Nanobody design against a DUF424 domain-containing protein

The target is a DUF424 domain-containing protein from unclassified Candidatus Altiarchaeales, possibly a single domain of it.

Target sequence: MVYTKIHRSGGEVLLAVCDKEIVGEKLGDKDLVLEVKESFYKGDLIGIDEAIGLMENATIVNMVGNRIVAAAVDAGIITEKNTMEISGVKHAQIAFMI

Starting nanobody, numbered sequentially along the chain: QVQLQESGGGLVQAGGSLTLSCAVSGLTFFFRLRGWFRQAPGKEREFVAAIDLEDDSTYYTDSVKGRFTISRDNAKNTVFLQMNSLKPEDTAVYYCAAGTGFGLVATSNPRYYLYWGQGTQVTVSS

A model of the two together, with the target as the first chain:
């Protein structure tokens, strides 16, 4: 299960996705911090396969969590080269060319 | 359509100054992070400076601290890089870039920047 939230502005559709268990956490150290803010990520709670399907309709995807990132790689949406890791937690951000 | 357009590059003598500008259009409020990167021939693109448009927090690579200043003009959606005390090693193509900034306090990693300009050449002669 992952949280998903759709943000719309000016023709852009941003899908924010995070693994359920990390919402609200601050990851990293004093030099680099990734904050999994509830206001940005905490929307509908859905299955990972459903979240992958929603990415087809987004112009930007911002994802945080080892489960959702692994699923996105397996689905061919991103590659390992697109991913980054902070404190053992993977994340990726991608814009689709339209 | 998103567009980032750099200007202000050119040839300058060592010790001189230049101001680079980056005009931004088509970006939503999601893209609050602005960065300057540079790439010299035969080298990888490197971070120079960034500003978070939400709170005006600024970030600089060590080699430019005290010499370069990043700033912005809200009314014109423009970001500037003031470059003083220029050195031959500052010679590069300078790129403006935009990222969302969400979930990140500071970043020198180009992967956090989703849109990029075409670049402007800065050449510093000795």
């Amino acid at each position: 299960m992952v949280y998903t939230k759709i943000h719309r502005s000016g023709g852009e559709v941003l899908l924010a996705v995070c693994d359920k268990e990390i919402v609200g956490e601050k990851l990293g150290d004093k030099d680099l911090v990734l904050e999994v803010k509830e206001s940005f990520y905490k929307g509908d709670l859905i299955g990972i396969d459903e979240a992958i399907g929603l990415m087809e309709n987004a112009t930007i995807v911002n994802m945080v969590g080892n489960r959702i990132v692994a699923a996105a790689v397996d689905a061919g949406i991103i590659t390992e080269k697109n991913t980054m890791e902070i404190s053992g937690v993977k994340h990726a951000q991608i814009a689709f060319m339209i | 359509q998103v567009q980032l357009q750099e200007s202000g590059g050119g040839l300058v003598q060592a010790g001189g100054s230049l101001t680079l500008s980056c005009a931004v259009s088509g970006l939503t409020f999601f893209f609050r992070l602005r960065g300057w990167f540079r790439q010299a021939p035969g080298k990888e693109r490197e971070f120079v400076a960034a500003i978070d448009l939400e709170d005006d927090s600024t970030y600089y690579t060590d080699s430019v601290k005290g010499r370069f200043t990043i700033s912005r003009d809200n009314a014109k959606n423009t970001v500037f890089l003031q470059m003083n005390s220029l050195k031959p090693e500052d010679t590069a193509v300078y790129y403006c870039a935009a990222g969302t900034g969400f979930g990140l306090v500071a970043t020198s990693n180009p992967r956090y920047y989703l849109y990029w300009g075409q670049g402007t050449q800065v050449t510093v002669s000795s």

All structures and outcomes described here are computed predictions, and none rests on a measured affinity.

The first design changes threonine 100 to isoleucine in CDR3, and predicted binding is essentially unchanged from the starting nanobody, which serves as the reference. Thr100 lies against the target's Gln93 and hydrogen bonds to it, whereas the nonpolar isoleucine meets the target's Leu14. The hydrophobic contact may roughly offset the lost bond. The change is not kept.

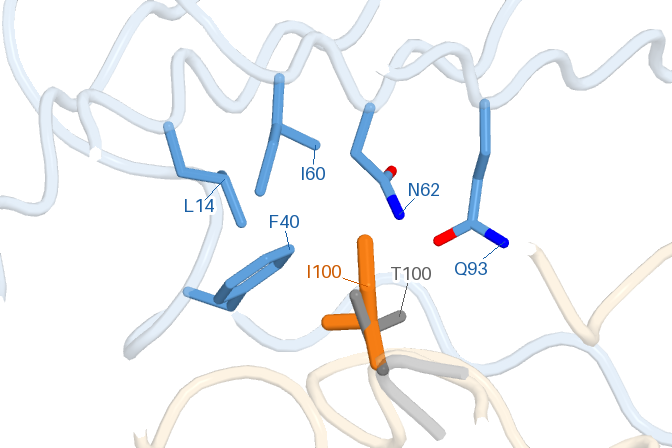
Threonine 100 to isoleucine near Leu14 and Gln93, with the old side chain gray, the new one orange and target residues blue. Throughout, dashed lines are the polar contacts of just the one model drawn; a bond that most other predictions lack is treated as absent in the text.

Changing arginine 111 to asparagine, also in CDR3, leaves predicted affinity about level. Both residues touch the target's Met84, but only arginine bonds to the backbone of its Thr83. Elsewhere, the binder's Leu104 gains contacts and its Tyr112 loses a hydrogen bond to the target's His91. Arginine appears replaceable here, though the reference retains it.

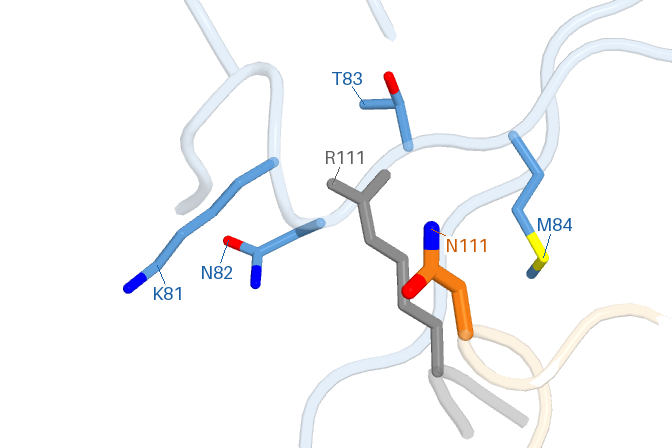
Arginine 111 to asparagine, with target residues Lys81, Asn82, Thr83 and Met84.

When phenylalanine 102 in CDR3 is changed to asparagine, predicted affinity falls. The original ring rests on the target's Phe40, a pairing that a small polar amide would imitate poorly. The variant cannot be placed with confidence, so the value of that aromatic contact is an inference. Phe102 stays.

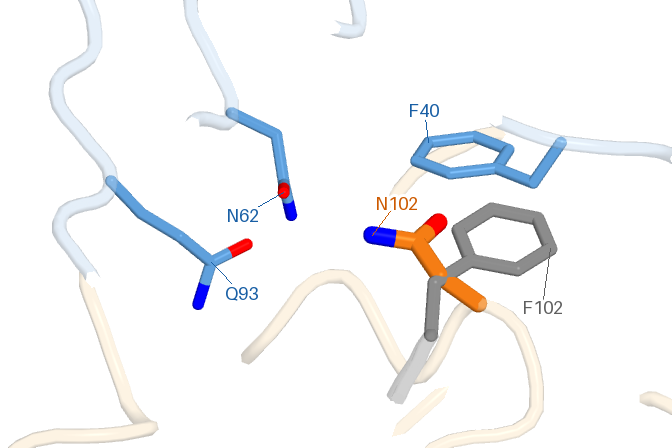
Phenylalanine 102 to asparagine, with target residues Phe40, Asn62 and Gln93.

The next design combines phenylalanine 30 to methionine in CDR1 with arginine 111 to tyrosine, and scores about level with the reference. Methionine preserves the ring's contacts with the target's His7, Ser9 and Leu14, though not Arg8. Tyr111 lies along target residues Asn82 to Met84 and bonds to the backbone of Asn82 and Gln93. Both large side chains seem acceptable, although opposing effects could cancel, and neither is adopted.

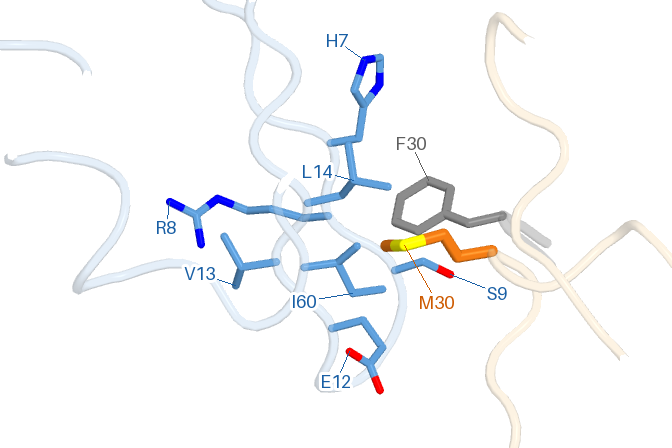
Phenylalanine 30 to methionine, with target residues including His7, Arg8, Ser9 and Leu14.

With phenylalanine 31 changed to leucine in CDR1 and leucine 114 to tyrosine in CDR3, predicted binding is reduced. In the reference, Phe31 contacts the target's Ile60 and Leu114 its Gln93. The variant has no reliable modelled position, and either the smaller residue at 31 or the bulkier one at 114 could be responsible. Both are discarded.

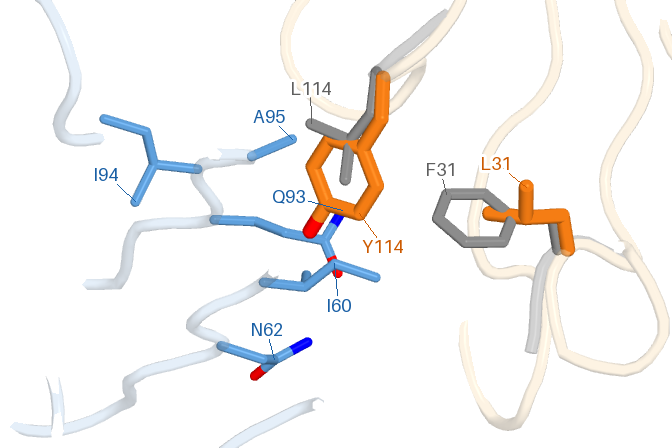
Leucine 114 to tyrosine and phenylalanine 31 to leucine, overlaid on the earlier design's pose near the target's Ile60, Gln93 and Ala95.

Changing asparagine 109 to aspartate in CDR3 makes little difference to predicted affinity. Aspartate has nearly the same shape and still rests on the target's Met84, while the bond from the binder's Tyr112 to His91 disappears. A negative charge seems tolerated at this spot without being useful, and the reference stands.

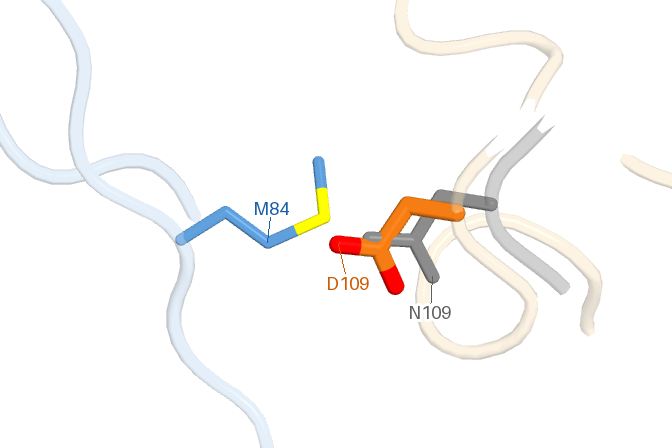
Asparagine 109 to aspartate beside the target's Met84.

For asparagine 109 to isoleucine, predicted binding is again about unchanged. Isoleucine reaches the target's Leu32 as well as Met84, and the binder's Phe29 and Leu104 gain contacts, while Tyr112 loses its bond to His91. Since neutral polar, acidic and hydrophobic residues fare alike, position 109 probably contributes little. Asparagine is retained.

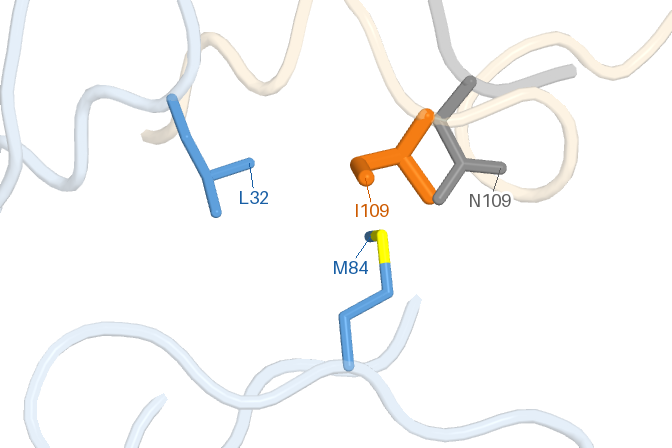
Asparagine 109 to isoleucine, with the target's Leu32 and Met84.

A design pairing phenylalanine 30 to threonine with threonine 100 to alanine scores below the reference. It removes the ring that covers the target's His7, Arg8, Ser9 and Leu14, along with the hydroxyl that bonds to Gln93. Smaller side chains plausibly leave this surface poorly filled, but the modelled complex is too uncertain to show it, and neither change is isolated. The pair is dropped.

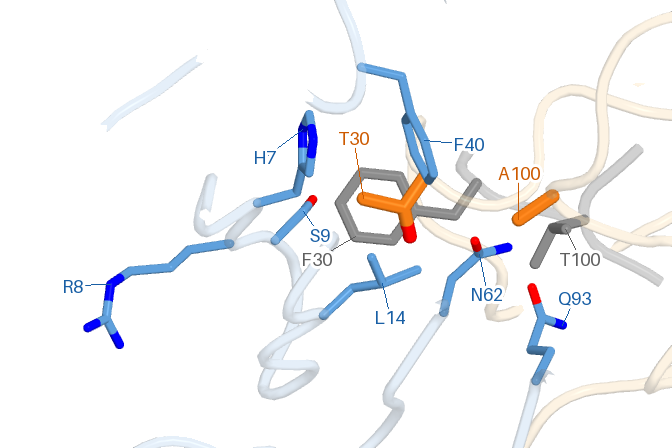
Phenylalanine 30 to threonine and threonine 100 to alanine, with target residues including His7, Ser9, Leu14 and Gln93.

When threonine 28 to alanine in CDR1 accompanies threonine 100 to isoleucine, predicted affinity rises. Thr28 touches the target's Ser9, Gly10 and Glu12. Alanine keeps only Glu12, and the neighbouring Phe29 now meets Ser9, forming a hydrogen bond that involves the backbone. Ile100 gives up threonine's hydrogen bond but contacts the target's Leu14, Phe40 and Gln93. Because isoleucine alone was neutral, the gain appears to need Ala28, either by itself or in combination, perhaps because CDR1 seats better. This design becomes the reference.

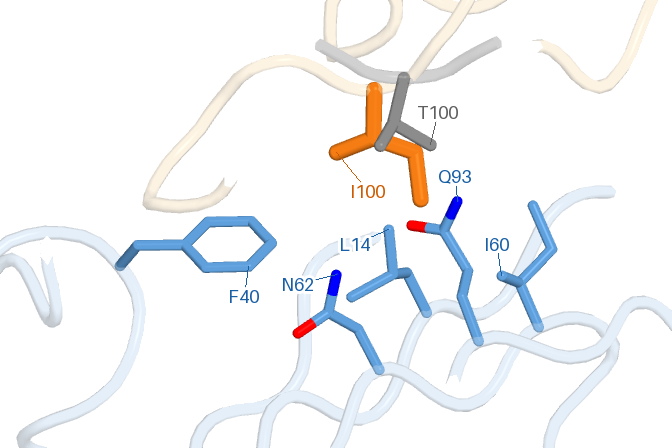
Threonine 100 to isoleucine, with target residues including Leu14, Phe40 and Gln93.

On this background, valine 105 in CDR3 is changed to tryptophan, and predicted binding is improved. Valine offers only a backbone-to-backbone hydrogen bond with the target's Val33. Tryptophan keeps it and spreads across target residues Leu32 to Leu34 and Met84 to Ile86, while the binder's Phe102 gains a backbone bond with Glu35. The broad indole ring probably covers a largely hydrophobic surface that valine cannot reach, helping CDR3 lie along the target strand. Trp105 joins the reference.

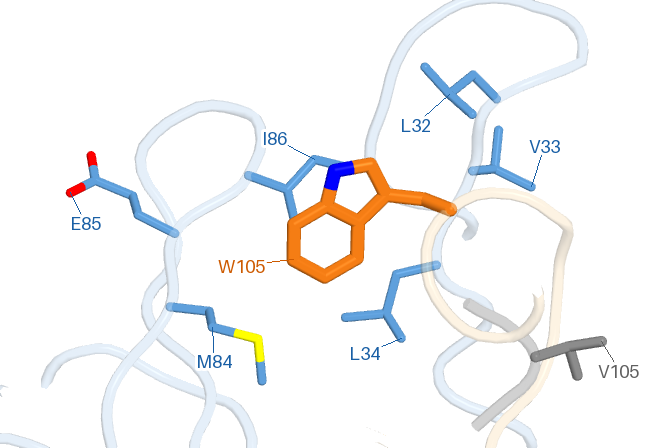
Valine 105 to tryptophan, with the old binder overlaid on the new pose near the target's Leu32, Leu34, Met84 and Ile86.

Changing arginine 111 to aspartate makes predicted affinity fall sharply. In the current reference, arginine bonds to the backbone of the target's Lys81 and Asn82. Aspartate keeps only the Met84 contact, and the binder's Phe30, Leu104 and Tyr112 also lose contacts. Asparagine and tyrosine were tolerated, albeit on the starting background, so the likelier problem is a negative charge near backbone carbonyl oxygens. Arg111 remains.

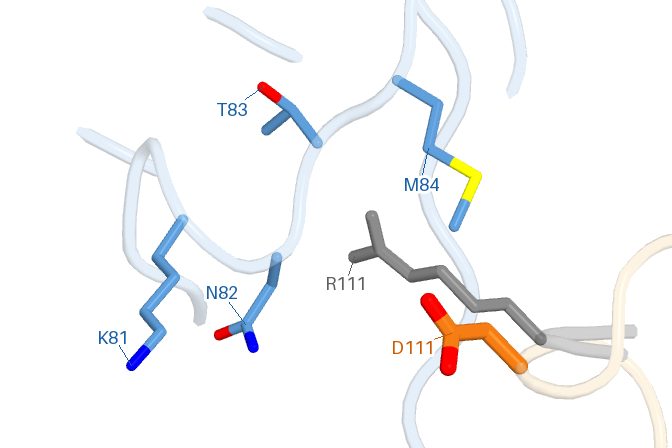
Arginine 111 to aspartate, with target residues Lys81, Asn82, Thr83 and Met84.

Predicted affinity is lower when leucine 104 in CDR3 is changed to isoleucine. The backbone bond to the target's Val33 and the contact with Leu32 survive, but the contact with Asp31 does not. The two residues are equal in size, which suggests that isoleucine, branching closer to the backbone, fits this loop less well. Leucine is kept.

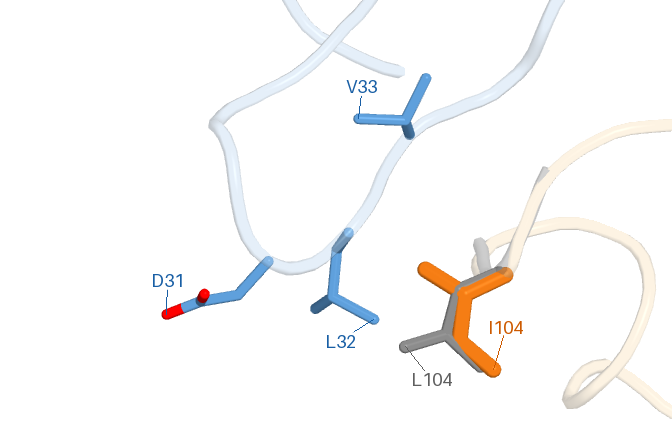
Leucine 104 to isoleucine, with the target's Asp31, Leu32 and Val33.

The design with leucine 104 changed to glycine also scores below the reference and is set aside. Glycine still bonds to the target's Val33 but touches neither Asp31 nor Leu32, and a new salt bridge from the binder's Glu54 to the target's Lys37 does not make up the difference. Backbone pairing thus seems to need support from a well-fitted side chain.

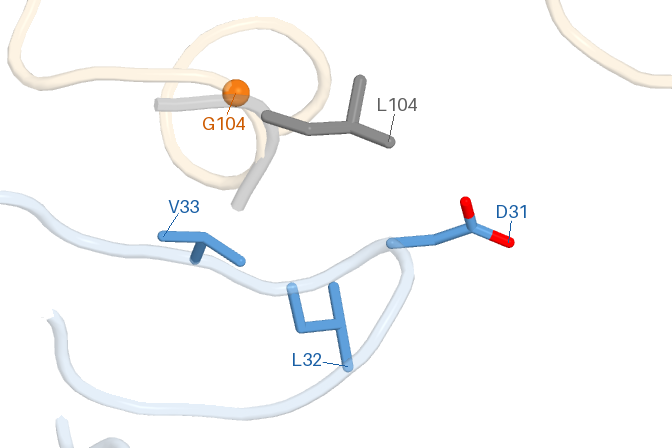
Leucine 104 to glycine, with the target's Asp31, Leu32 and Val33.

With tyrosine 112 in CDR3 changed to arginine, predicted binding is greatly reduced. Tyrosine sits among the target's Leu34, Met84 and His91, with a hydrogen bond to His91 and a backbone bond to Gln93. No dependable arrangement emerges for the variant, but burying a charge in these mostly nonpolar surroundings would be expected to be costly. The change is rejected.

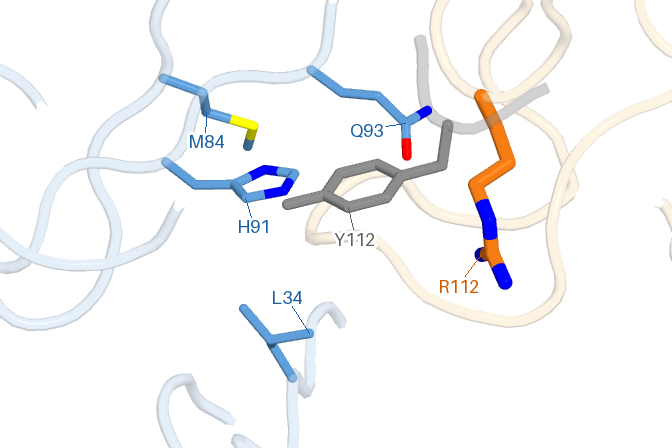
Tyrosine 112 to arginine, with the target's Leu34, Met84, His91 and Gln93.

When tyrosine 112 is changed to leucine, predicted affinity is higher. Leucine loses the His91 hydrogen bond and the Leu34 contact, yet fits against the target's Met84, His91 and Gln93 and preserves the backbone bond. The contacts do not fully explain the gain, though a compact hydrophobic residue may sit more easily here than a ring. This design is the new reference.

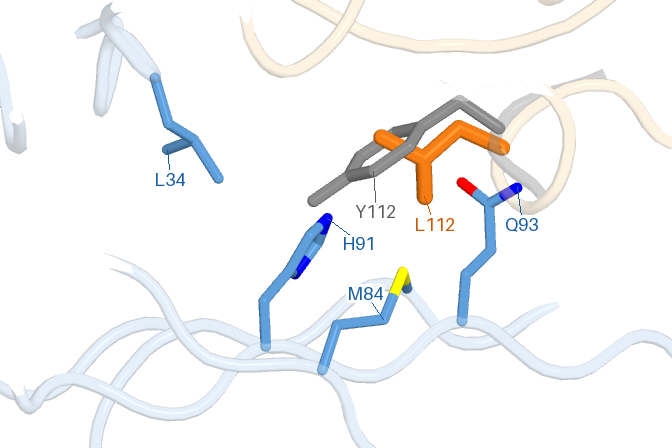
Tyrosine 112 to leucine, with the target's Leu34, Met84, His91 and Gln93.

Changing leucine 112 to proline gives a design that scores far below the reference. Proline retains the target's Met84 and the backbone bond to Gln93, but no longer lies against His91 or Gln93. The binder also loses the Phe102 backbone bond to Glu35 and a salt bridge from its Asp55 to Lys37. The short, rigid ring may both underfill the site and distort CDR3. Leu112 stays.

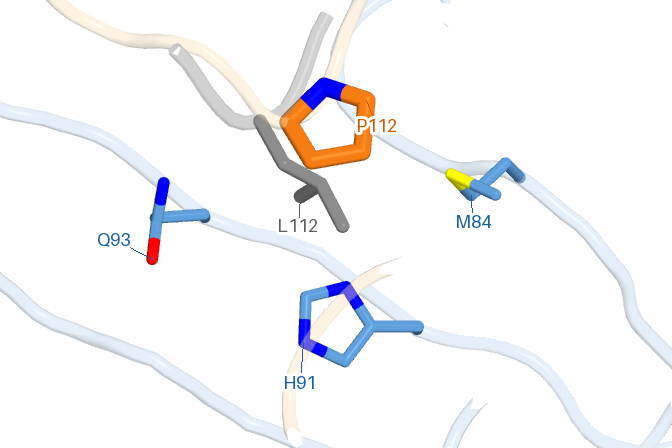
Leucine 112 to proline, with the target's Met84, His91 and Gln93.

Glycine 103 to aspartate and leucine 114 to phenylalanine are made together in CDR3, and predicted affinity falls steeply. Gly103 only grazes the target's Val33 and Glu35, whereas aspartate meets Leu34 and bonds to Asn62 and His91. Phe114 extends leucine's Ala95 contact to Ile60, Gln93 and Ile94. Despite these additions, the Phe102 backbone bond and the Asp55 salt bridge are lost. A buried charge or the extra bulk may displace the loop, but the two effects cannot be separated. Neither change is carried forward.

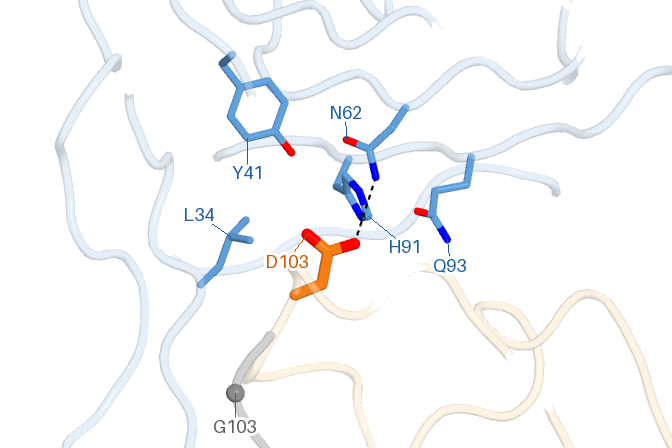
Glycine 103 to aspartate, with the old binder overlaid on the new pose near the target's Leu34, Asn62 and His91.

For phenylalanine 102 to isoleucine combined with asparagine 109 to serine, predicted affinity is much lower. Isoleucine keeps the backbone bond to the target's Glu35 and still touches Phe40, but lies against Leu34 and His91 instead of Glu35 and Lys37. The Asp55 salt bridge and Leu104's contacts with Asp31 and Leu32 disappear. Ser109, like asparagine, merely brushes Met84. Earlier results at both positions make the missing ring the likelier cause, though this design does not isolate it. The reference stands.

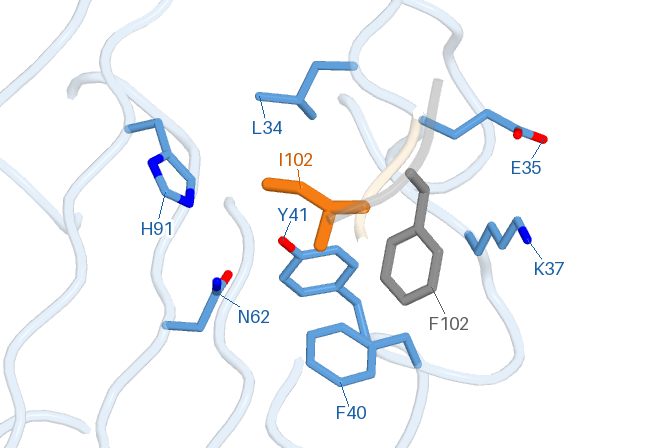
Phenylalanine 102 to isoleucine, with target residues including Leu34, Glu35, Lys37 and Phe40.

When leucine 112 is changed to isoleucine, predicted binding is reduced. Like proline, isoleucine keeps the target's Met84 and the backbone bond to Gln93 while losing the packing against His91 and Gln93. Hydrophobicity alone appears insufficient, and leucine's more distant branch probably reaches these residues better. The change is not kept.

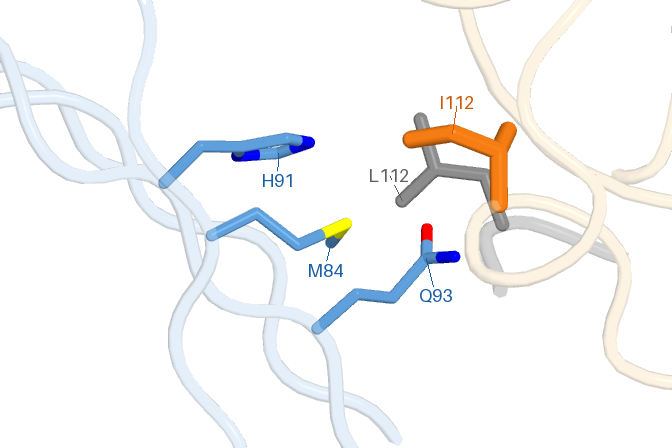
Leucine 112 to isoleucine, with the target's Met84, His91 and Gln93.

The best design overall therefore carries threonine 28 to alanine, threonine 100 to isoleucine, valine 105 to tryptophan and tyrosine 112 to leucine. It scores far above the starting nanobody, and its interface is predicted with confidence.

Final sequence: QVQLQESGGGLVQAGGSLTLSCAVSGLAFFFRLRGWFRQAPGKEREFVAAIDLEDDSTYYTDSVKGRFTISRDNAKNTVFLQMNSLKPEDTAVYYCAAGIGFGLWATSNPRLYLYWGQGTQVTVSS

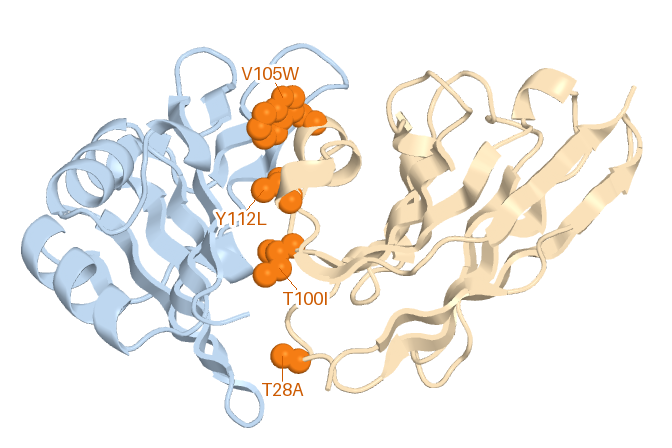
The final complex, with the target pale blue, the binder pale orange and side chains that differ from the start as orange spheres.

For this target, the predictions favor a CDR3 whose backbone pairs with the target's Val33 and Glu35, supported by closely fitted hydrophobic side chains. They favor phenylalanine at binder position 102 against Phe40, leucine at 104 beside Asp31 and Leu32, tryptophan at 105 across Leu34, Met84 and Ile86, and leucine at 112 against Met84, His91 and Gln93. At the target's His7 to Leu14 stretch, a large hydrophobic residue at 30 appears suitable, and Ala28 with Ile100 is favored as a pair. Position 109 is permissive, and arginine at 111 suits the target backbone near Lys81, although neutral replacements were tolerated in the starting design.

The predictions disfavor aspartate at 111, arginine, proline or isoleucine at 112, isoleucine or glycine at 104, and loss of the ring at 102. Phe31, Gly103 and Leu114 are best left alone, on the weaker evidence of paired changes. Added contacts are not enough to raise predicted affinity, particularly when the backbone pairing with Glu35 is lost in exchange.